The surface that this binder covers on ACR, a bacterial protein, is made of a short helix rich in phenylalanine and leucine, several neighbouring loops and a little strand. The binder is a 91-residue minibinder, and all four of its helices reach that surface.

ACR sequence: MLPKNSAVSRCINLSGERVIAERVRTARSFFSRLKGLLGTDSLPKGEGLLIAPCQSIHMFGMRYAIDVIFFDKELAVIGLVQAIPPGKTSKLYGKAIGCVELPEGTIAEVGIALGDRLQFQALS

Starting binder sequence: DREKELNEILFSRQGGPGEEFGLPDEEYKKFAKESGKTKEEREELIAALKQVVKDLNKAIEKNKGDKILVKVAKKMADFNKQMIEVLKQLQ

Predicted starting complex, target first:
Amino acid sequence: MLPKNSAVSRCINLSGERVIAERVRTARSFFSRLKGLLGTDSLPKGEGLLIAPCQSIHMFGMRYAIDVIFFDKELAVIGLVQAIPPGKTSKLYGKAIGCVELPEGTIAEVGIALGDRLQFQALS
Amino acid sequence: DREKELNEILFSRQGGPGEEFGLPDEEYKKFAKESGKTKEEREELIAALKQVVKDLNKAIEKNKGDKILVKVAKKMADFNKQMIEVLKQLQ
Repeated sequence: MLPKNSAVSRCINLSGERVIAERVRTARSFFSRLKGLLGTDSLPKGEGLLIAPCQSIHMFGMRYAIDVIFFDKELAVIGLVQAIPPGKTSKLYGKAIGCVELPEGTIAEVGIALGDRLQFQALS
Repeated sequence: DREKELNEILFSRQGGPGEEFGLPDEEYKKFAKESGKTKEEREELIAALKQVVKDLNKAIEKNKGDKILVKVAKKMADFNKQMIEVLKQLQ
């Protein structure tokens, strides 16, 4: 199940039991989803932002590139967006129920692939 | 069509046009007030939204010949301007 708004979780790639991010903040409210990562200068390694609902992202107002993974209702990865730069948009992932915004390079470093299964483990 | 797709792409985090948006201004104020944000947090968001508008305006100027992109980007810029005004009224 997805974490509730403001919850912090560890994101796991169950398909290889690898940690994707140690501290993923959760944006499910209107205000939190509007804010996203806006107003920040970086997304530290090991951190992330879960946004749900979400089927695509835009990078207007952003200051740095990020990685984004989109997942469906079964928490299967259905979209991989590597190093999307400021001012760009992703395509629409119609089956996505949410996404996780991650530091640039995380997808390659962890080895995240389409069809991988995610788990969010509550920390608080 | 392309306009619909661009609307869905640009407004996806907010639930897309006609989903969680399209609410009257009173609904936006109620939603923003329920966020529980401090004055400082609201001011930070206002500054961030102003940057979104600036970046959208740059994209509009750069792509004047693409009338569909311009139309949707203006709609997104107007949405962000409305949210800025809502946040200012909470102060």

Every structure and every change in binding described here is a computed prediction, and none has been measured.

In the starting model, binder helix 1 lies along the target loops carrying Q55, S56, T89 and L92. Helix 2 meets F30 and F31 of the target helix, helix 3 runs from that helix across to target F60 and G61, and helix 4 touches target F30, L34 and H58. Both chains have a phenylalanine at position 31, so watch which one is meant. Each mutant is built on the working design, the best sequence so far, and is compared with it.

S35R replaces a small serine in binder helix 2 with a long, positive arginine, and the mutant performs about the same as the working design in silico. The serine rests against target F31, whereas the arginine gives up that contact and sits near target K35, another positive charge. That looks unfavorable, but two flexible, exposed side chains may be able to limit the repulsion. The serine stays.

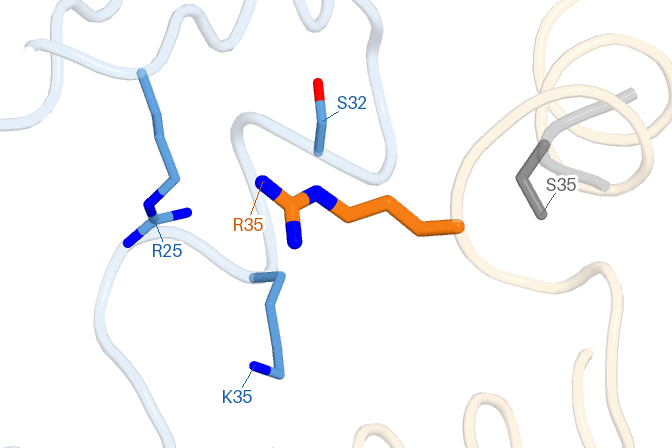
S35R near target R25, S32 and K35, with the old binder laid onto the new pose, the old side chain in gray, the new one in orange and target residues in blue. Only one of the repeated predictions is pictured each time, with dashes for its possible hydrogen bonds; only those that persist from model to model count as bonds in the text.

With L56S, in binder helix 3, the mutant underperforms in silico. The leucine lies against the ring of target F60, which the serine only grazes. An aromatic ring is well served by a broad nonpolar neighbour, and a short hydroxyl side chain probably leaves too much of it uncovered.

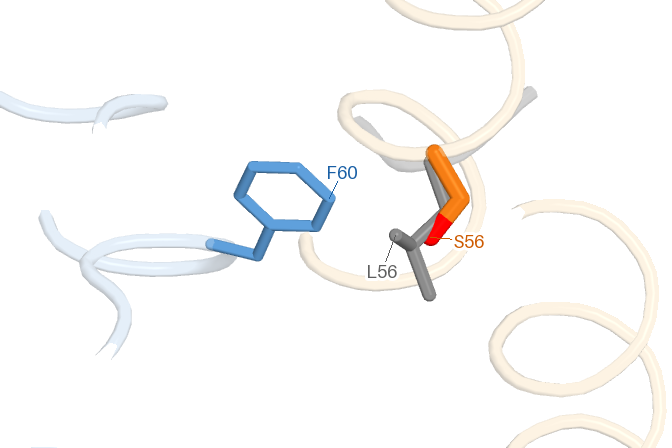
L56S beside target F60.

L56A puts alanine at the same position and also underperforms in silico. Alanine still touches target F60, but binder M76 shifts from target H58 to F60, and helix 1 loses hydrogen bonds from I9 to target S56 and from S12 to the backbone of target Q55. Read together with the serine mutant, this suggests that being nonpolar is not enough here and that leucine's bulk matters too. L56 is retained.

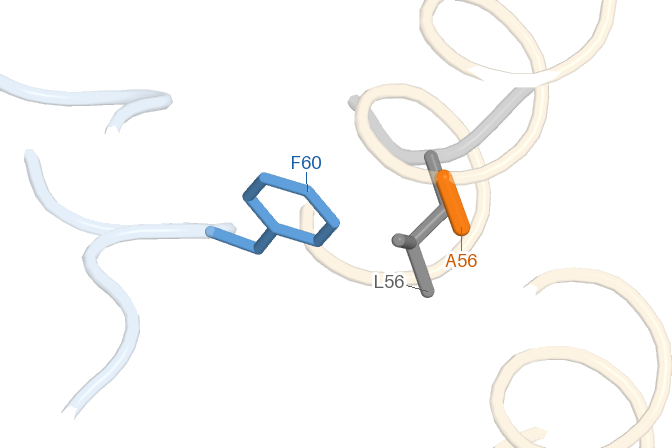
L56A beside target F60.

In binder helix 1, I9L exchanges isoleucine for its isomer, and the result underperforms the working design in silico. Isoleucine fits against target S56, T89 and L92. Leucine keeps L92 and the backbone hydrogen bond to S56, but its side chain leaves S56 and T89 for target K91. Nearby, binder S12 trades its hydrogen bond to the backbone of target Q55 for one to S56. Since the isomers are alike in size and greasiness, the likely difference is where they branch.

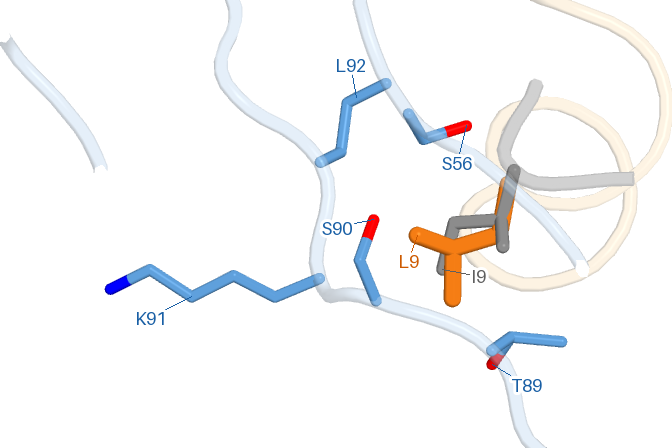
I9L among target S56, T89, K91 and L92.

K37D reverses a charge in the binder loop after helix 2 and comes out roughly level in silico. The lysine only brushes target F31, and the aspartate makes no lasting contact with the target. A position so peripheral seems to have little to gain or lose, and the working design is unchanged.

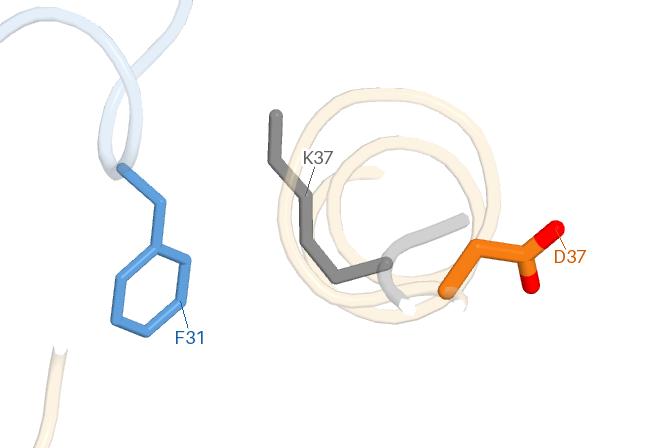
K37D near target F31.

The M83E mutant, altered in binder helix 4, underperforms in silico. Methionine spans target F30 and L34, while glutamate holds on to L34 alone. Binder Y28 picks up contact with F30, and binder S12 again exchanges its bond to target Q55 for one to S56. The probable cost is a carboxylate in a nonpolar patch, where it must shed water without a charged partner to compensate.

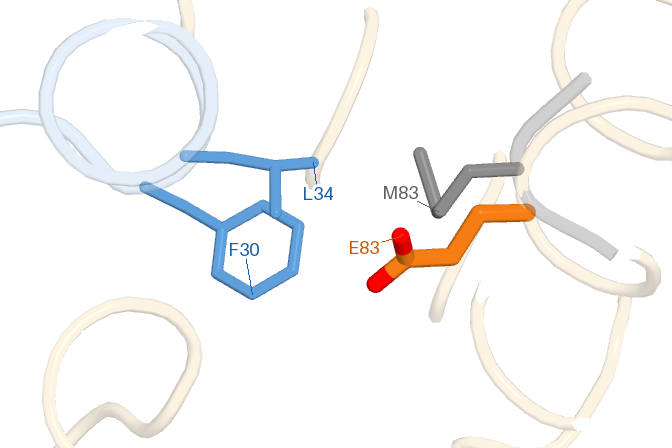
M83E with target F30 and L34.

L45Q, A48M and A59M arrive together in binder helix 3, and this mutant underperforms by a wide margin in silico. Beforehand, L45 contacts target F31 and K35, A48 contacts target L38, and A59 contacts target F60. Afterwards the binder cannot be placed on the target reliably, so there are no new contacts to read. The methionines may crowd spaces suited to alanine, and glutamine may weaken a nonpolar contact, but the blame cannot be assigned to any one swap.

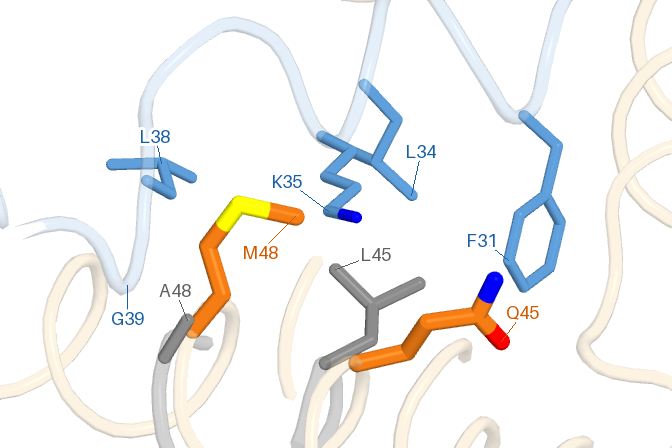
A48M and L45Q near target F31, L34, K35 and L38, with the mutant laid onto the earlier design's pose.

A59G removes a single methyl group from binder helix 3, and the mutant underperforms in silico. That methyl touches target F60, and glycine offers no steady contact in its place. Glycine also tends to loosen helices, so both packing and helix stability may suffer.

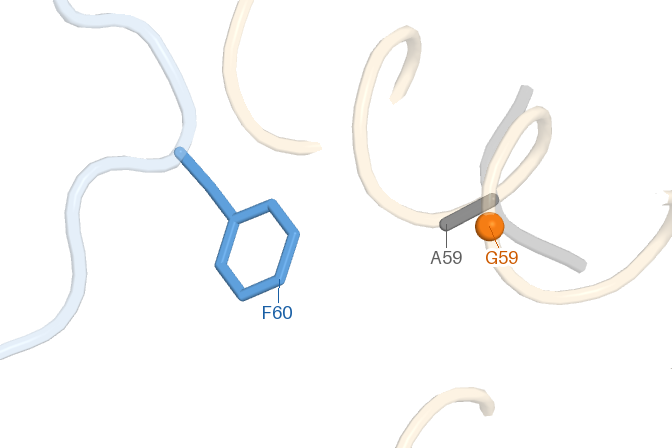
A59G next to target F60.

Lengthening an acidic side chain in the same helix, D55E, gives a mutant that underperforms in silico. Aspartate lies against target F60 and forms a hydrogen bond with the backbone of target G61. Glutamate keeps the ring contact but loses that bond, although binder R13 gains one to the backbone of target R33. With the charge unchanged, reach is the likely issue: a backbone partner has little freedom to move, and an extra methylene can spoil the geometry.

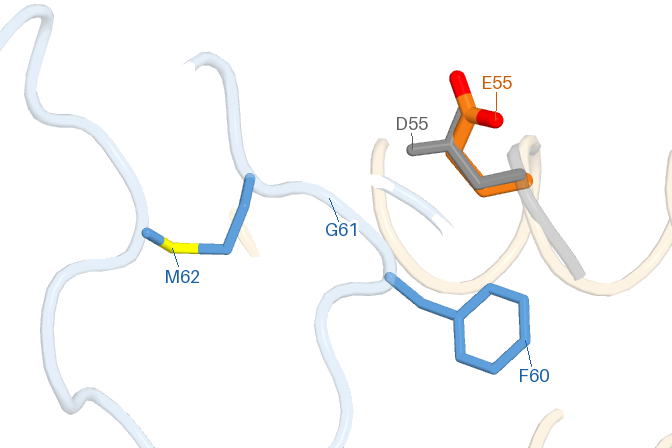
D55E with target F60, G61 and M62.

E8R reverses a charge in binder helix 1 and outperforms the working design in silico. Glutamate simply leans on target L92. Arginine preserves that contact and adds a hydrogen bond to target Q55. Elsewhere, binder L10 gains contact with target H58, while binder I9 loses its backbone hydrogen bond to target S56. Arginine plausibly suits this spot because its long stem can lie on a leucine while its tip reaches a polar partner. The working design now carries R8.

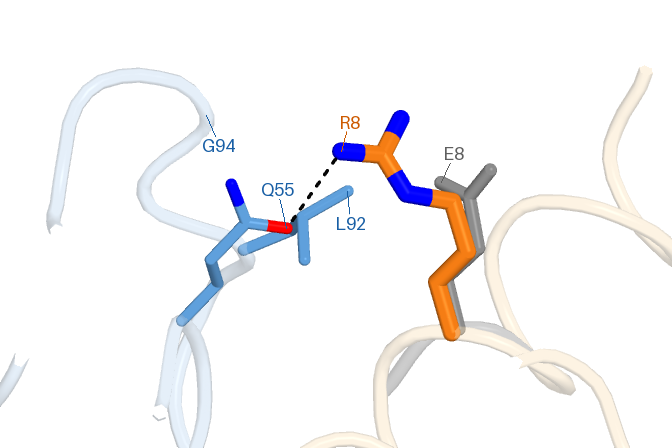
E8R with target Q55, L92 and G94.

E5P, near the beginning of binder helix 1, underperforms heavily in silico. The glutamate makes only glancing contact with target L92, and the proline mutant has no dependable binding arrangement. So slight a contact hardly explains the drop. Proline lacks a backbone amide hydrogen and restricts the chain's shape, so it may disturb the helix that presents R8, I9 and S12 to the target.

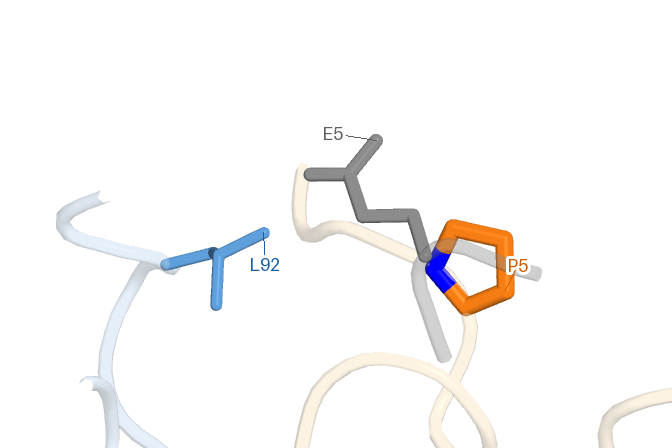
E5P near target L92.

The combination of R8N, S35Q and V52S, in binder helices 1, 2 and 3, greatly underperforms in silico. In the working design, R8 engages target Q55 and L92, S35 now has no consistent contact, and V52 sits against target L38 and F60. The mutant yields no trustworthy model of the complex. A shorter reach at position 8 and a polar group at position 52 are both plausible causes, though this mutant cannot separate the swaps.

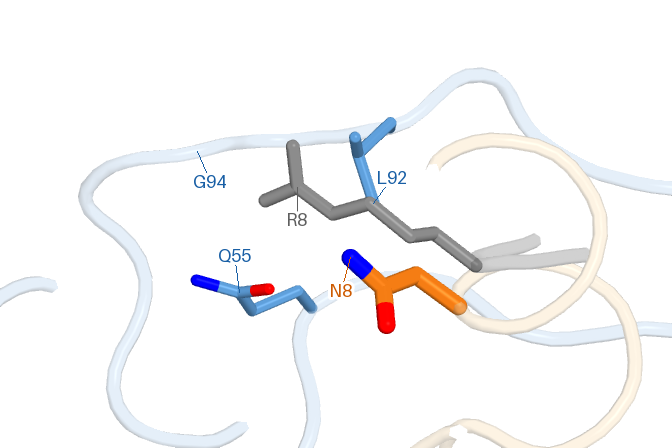
R8N with target Q55, L92 and G94.

A mutant joining Y28Q and F31L in binder helix 2 with L56Q in helix 3 underperforms in silico. The glutamines keep their predecessors' partners, target F30 for position 28 and target F60 for position 56. Binder F31 touches target F30 and F31, but the leucine holds neither. Among other shifts, binder R13 gains a salt bridge with target E101, and binder F79 leaves target L34. Poorer cover of the target's rings could explain the result, in keeping with the earlier L56 mutants, but no swap is isolated.

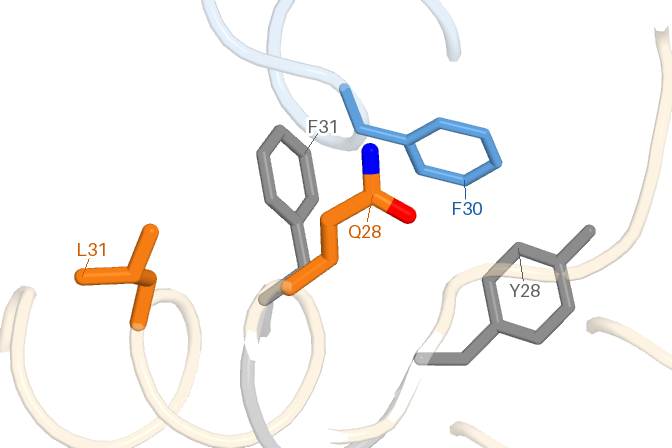
Binder swaps F31L and Y28Q beside target F30, with the old binder laid onto the new pose.

I9Y brings a tyrosine into binder helix 1, and in silico it underperforms severely. Isoleucine nestles among target S56, T89 and L92, whereas with tyrosine the binder's placement becomes uncertain. The ring may simply be too large for the space. Alongside I9L, this points to a site that is selective about shape, and I9 remains.

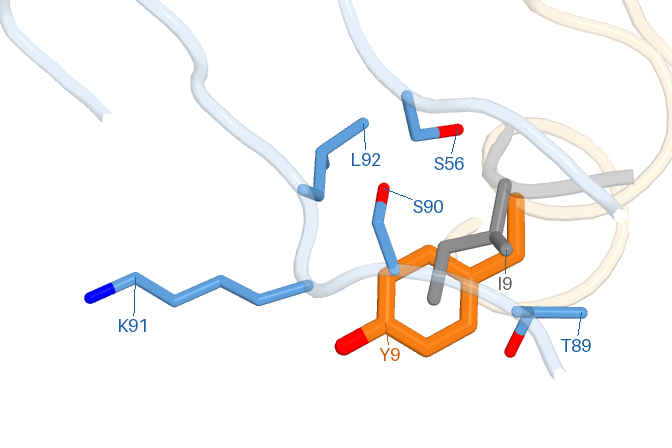
I9Y among target S56, T89, K91 and L92.

Swapping the binder's phenylalanine in helix 2 for methionine, F31M, produces a mutant that outperforms the working design in silico. Both side chains contact target F30 and F31, so the visible differences lie around them. Binder E20, in a loop, gains contact with target F30 and a salt bridge with target R33, and binder M83 reaches target F31. Meanwhile binder L45 leaves target F31, and binder F79 leaves target L34. A flexible methionine may let the neighbours settle more comfortably while still covering the rings. M31 joins R8 in the working design.

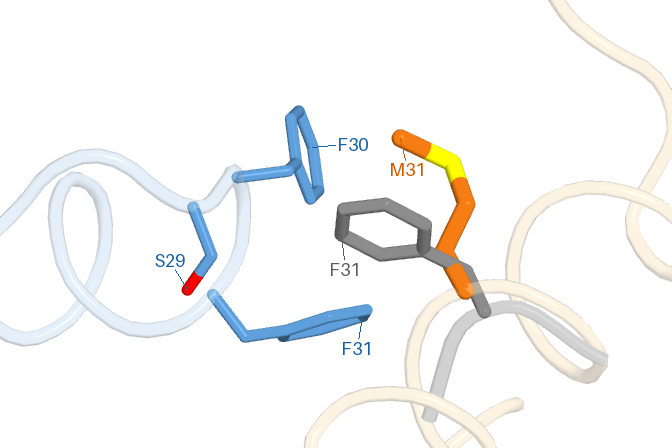
Binder swap F31M against target S29, F30 and F31.

L45E places an acid in binder helix 3 and underperforms sharply in silico. Leucine and glutamate both lie against target K35, and binder S12 gains contact with target Q55, so the contacts do not account for the loss. The glutamate forms no salt bridge with that lysine. It may be costly to hold a charge beside the target's nonpolar helix face, or the leucine may support the binder's own fold. An opposite charge nearby does not guarantee a gain.

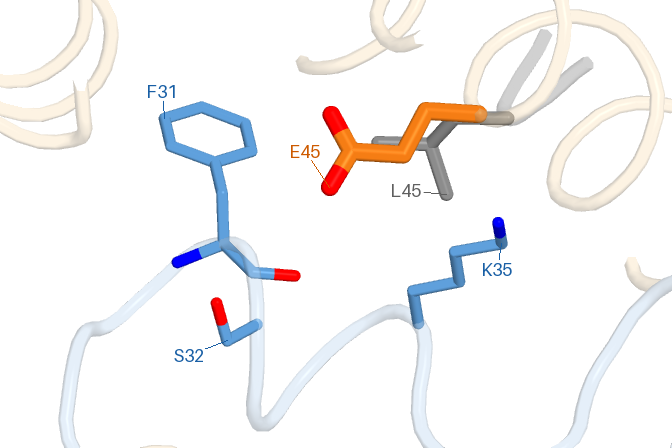
L45E near target F31, S32 and K35.

E20D shortens an acidic residue in a binder loop and about matches the working design in silico. Either side chain touches target F30 and forms a salt bridge with target R33. Compare D55E, where an acid's length does matter: here a loop and a flexible arginine partner can probably absorb the difference. E20 is kept.

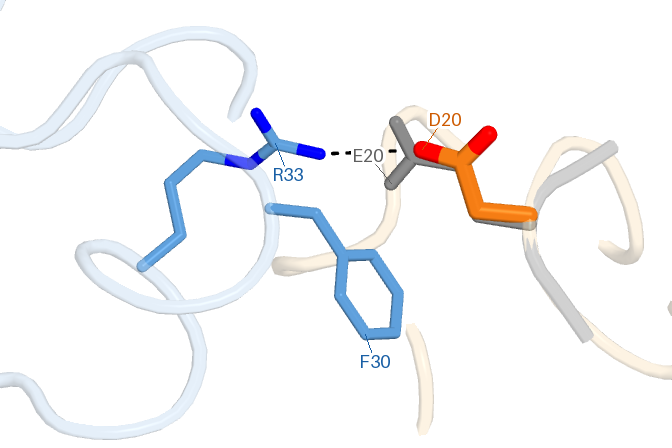
E20D with target F30 and R33.

S35D at the end of binder helix 2, G36L in the following loop and A73L in helix 4 together outperform the working design in silico. None of the old residues has a stable contact with the target. D35 now forms hydrogen bonds with target S29 and the backbone of target F30 and F31, and also rests against that F31. This resembles helix capping, in which a carboxylate accepts bonds from the free amide groups at the start of a helix. L36 adds cover to target F31, and L73 reaches target F60.

Beyond the swaps, binder R13 gains a hydrogen bond to the backbone of target H58 and a salt bridge with target E101, while binder L10 and L87 lose contact with target F60 and F31, respectively. Each swap has a plausible role, but their shares are unknown, and all three are carried forward.

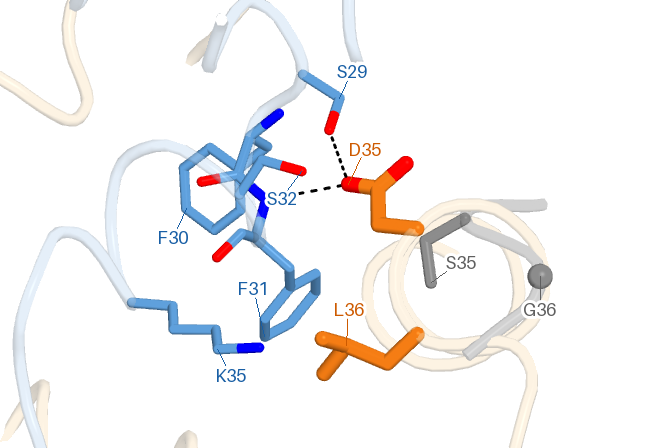
S35D and G36L beside target S29, F30, F31, S32 and K35.

The best design overall carries E8R, F31M, S35D, G36L and A73L. It far outperforms the starting binder in silico, and its interface is predicted with confidence.

Final binder sequence: DREKELNRILFSRQGGPGEEFGLPDEEYKKMAKEDLKTKEEREELIAALKQVVKDLNKAIEKNKGDKILVKVLKKMADFNKQMIEVLKQLQ

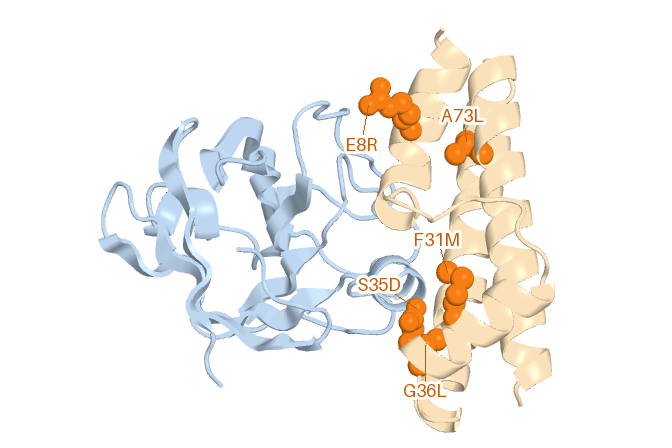
The whole final complex, with the target in pale blue, the binder in pale orange and the side chains that differ from the start as orange spheres.

For this face of ACR, the predictions favor close nonpolar cover of two regions. Around target F30, F31 and L34, they favor methionine at binder positions 31 and 83, with leucine at 45 beside target K35. Around target F60, they favor a full-sized leucine at 56 and alanine over glycine at 59, with V52 alongside. Leucines at 36 and 73 extend this cover and aspartate at 35 meets the start of the target helix, although those three are supported only as a set.

Along the target loops, the predictions favor precise shape and reach: isoleucine at binder position 9 against target T89 and L92, arginine at 8 for target Q55, and aspartate at 55 for the backbone of target G61. The swaps tried at binder loop positions 20 and 37 make little difference. Predicted binding suffers with acids at 45 or 83, smaller side chains at 56 or 59, a longer acid at 55, leucine or tyrosine at 9, and proline at 5, so these are the changes to avoid.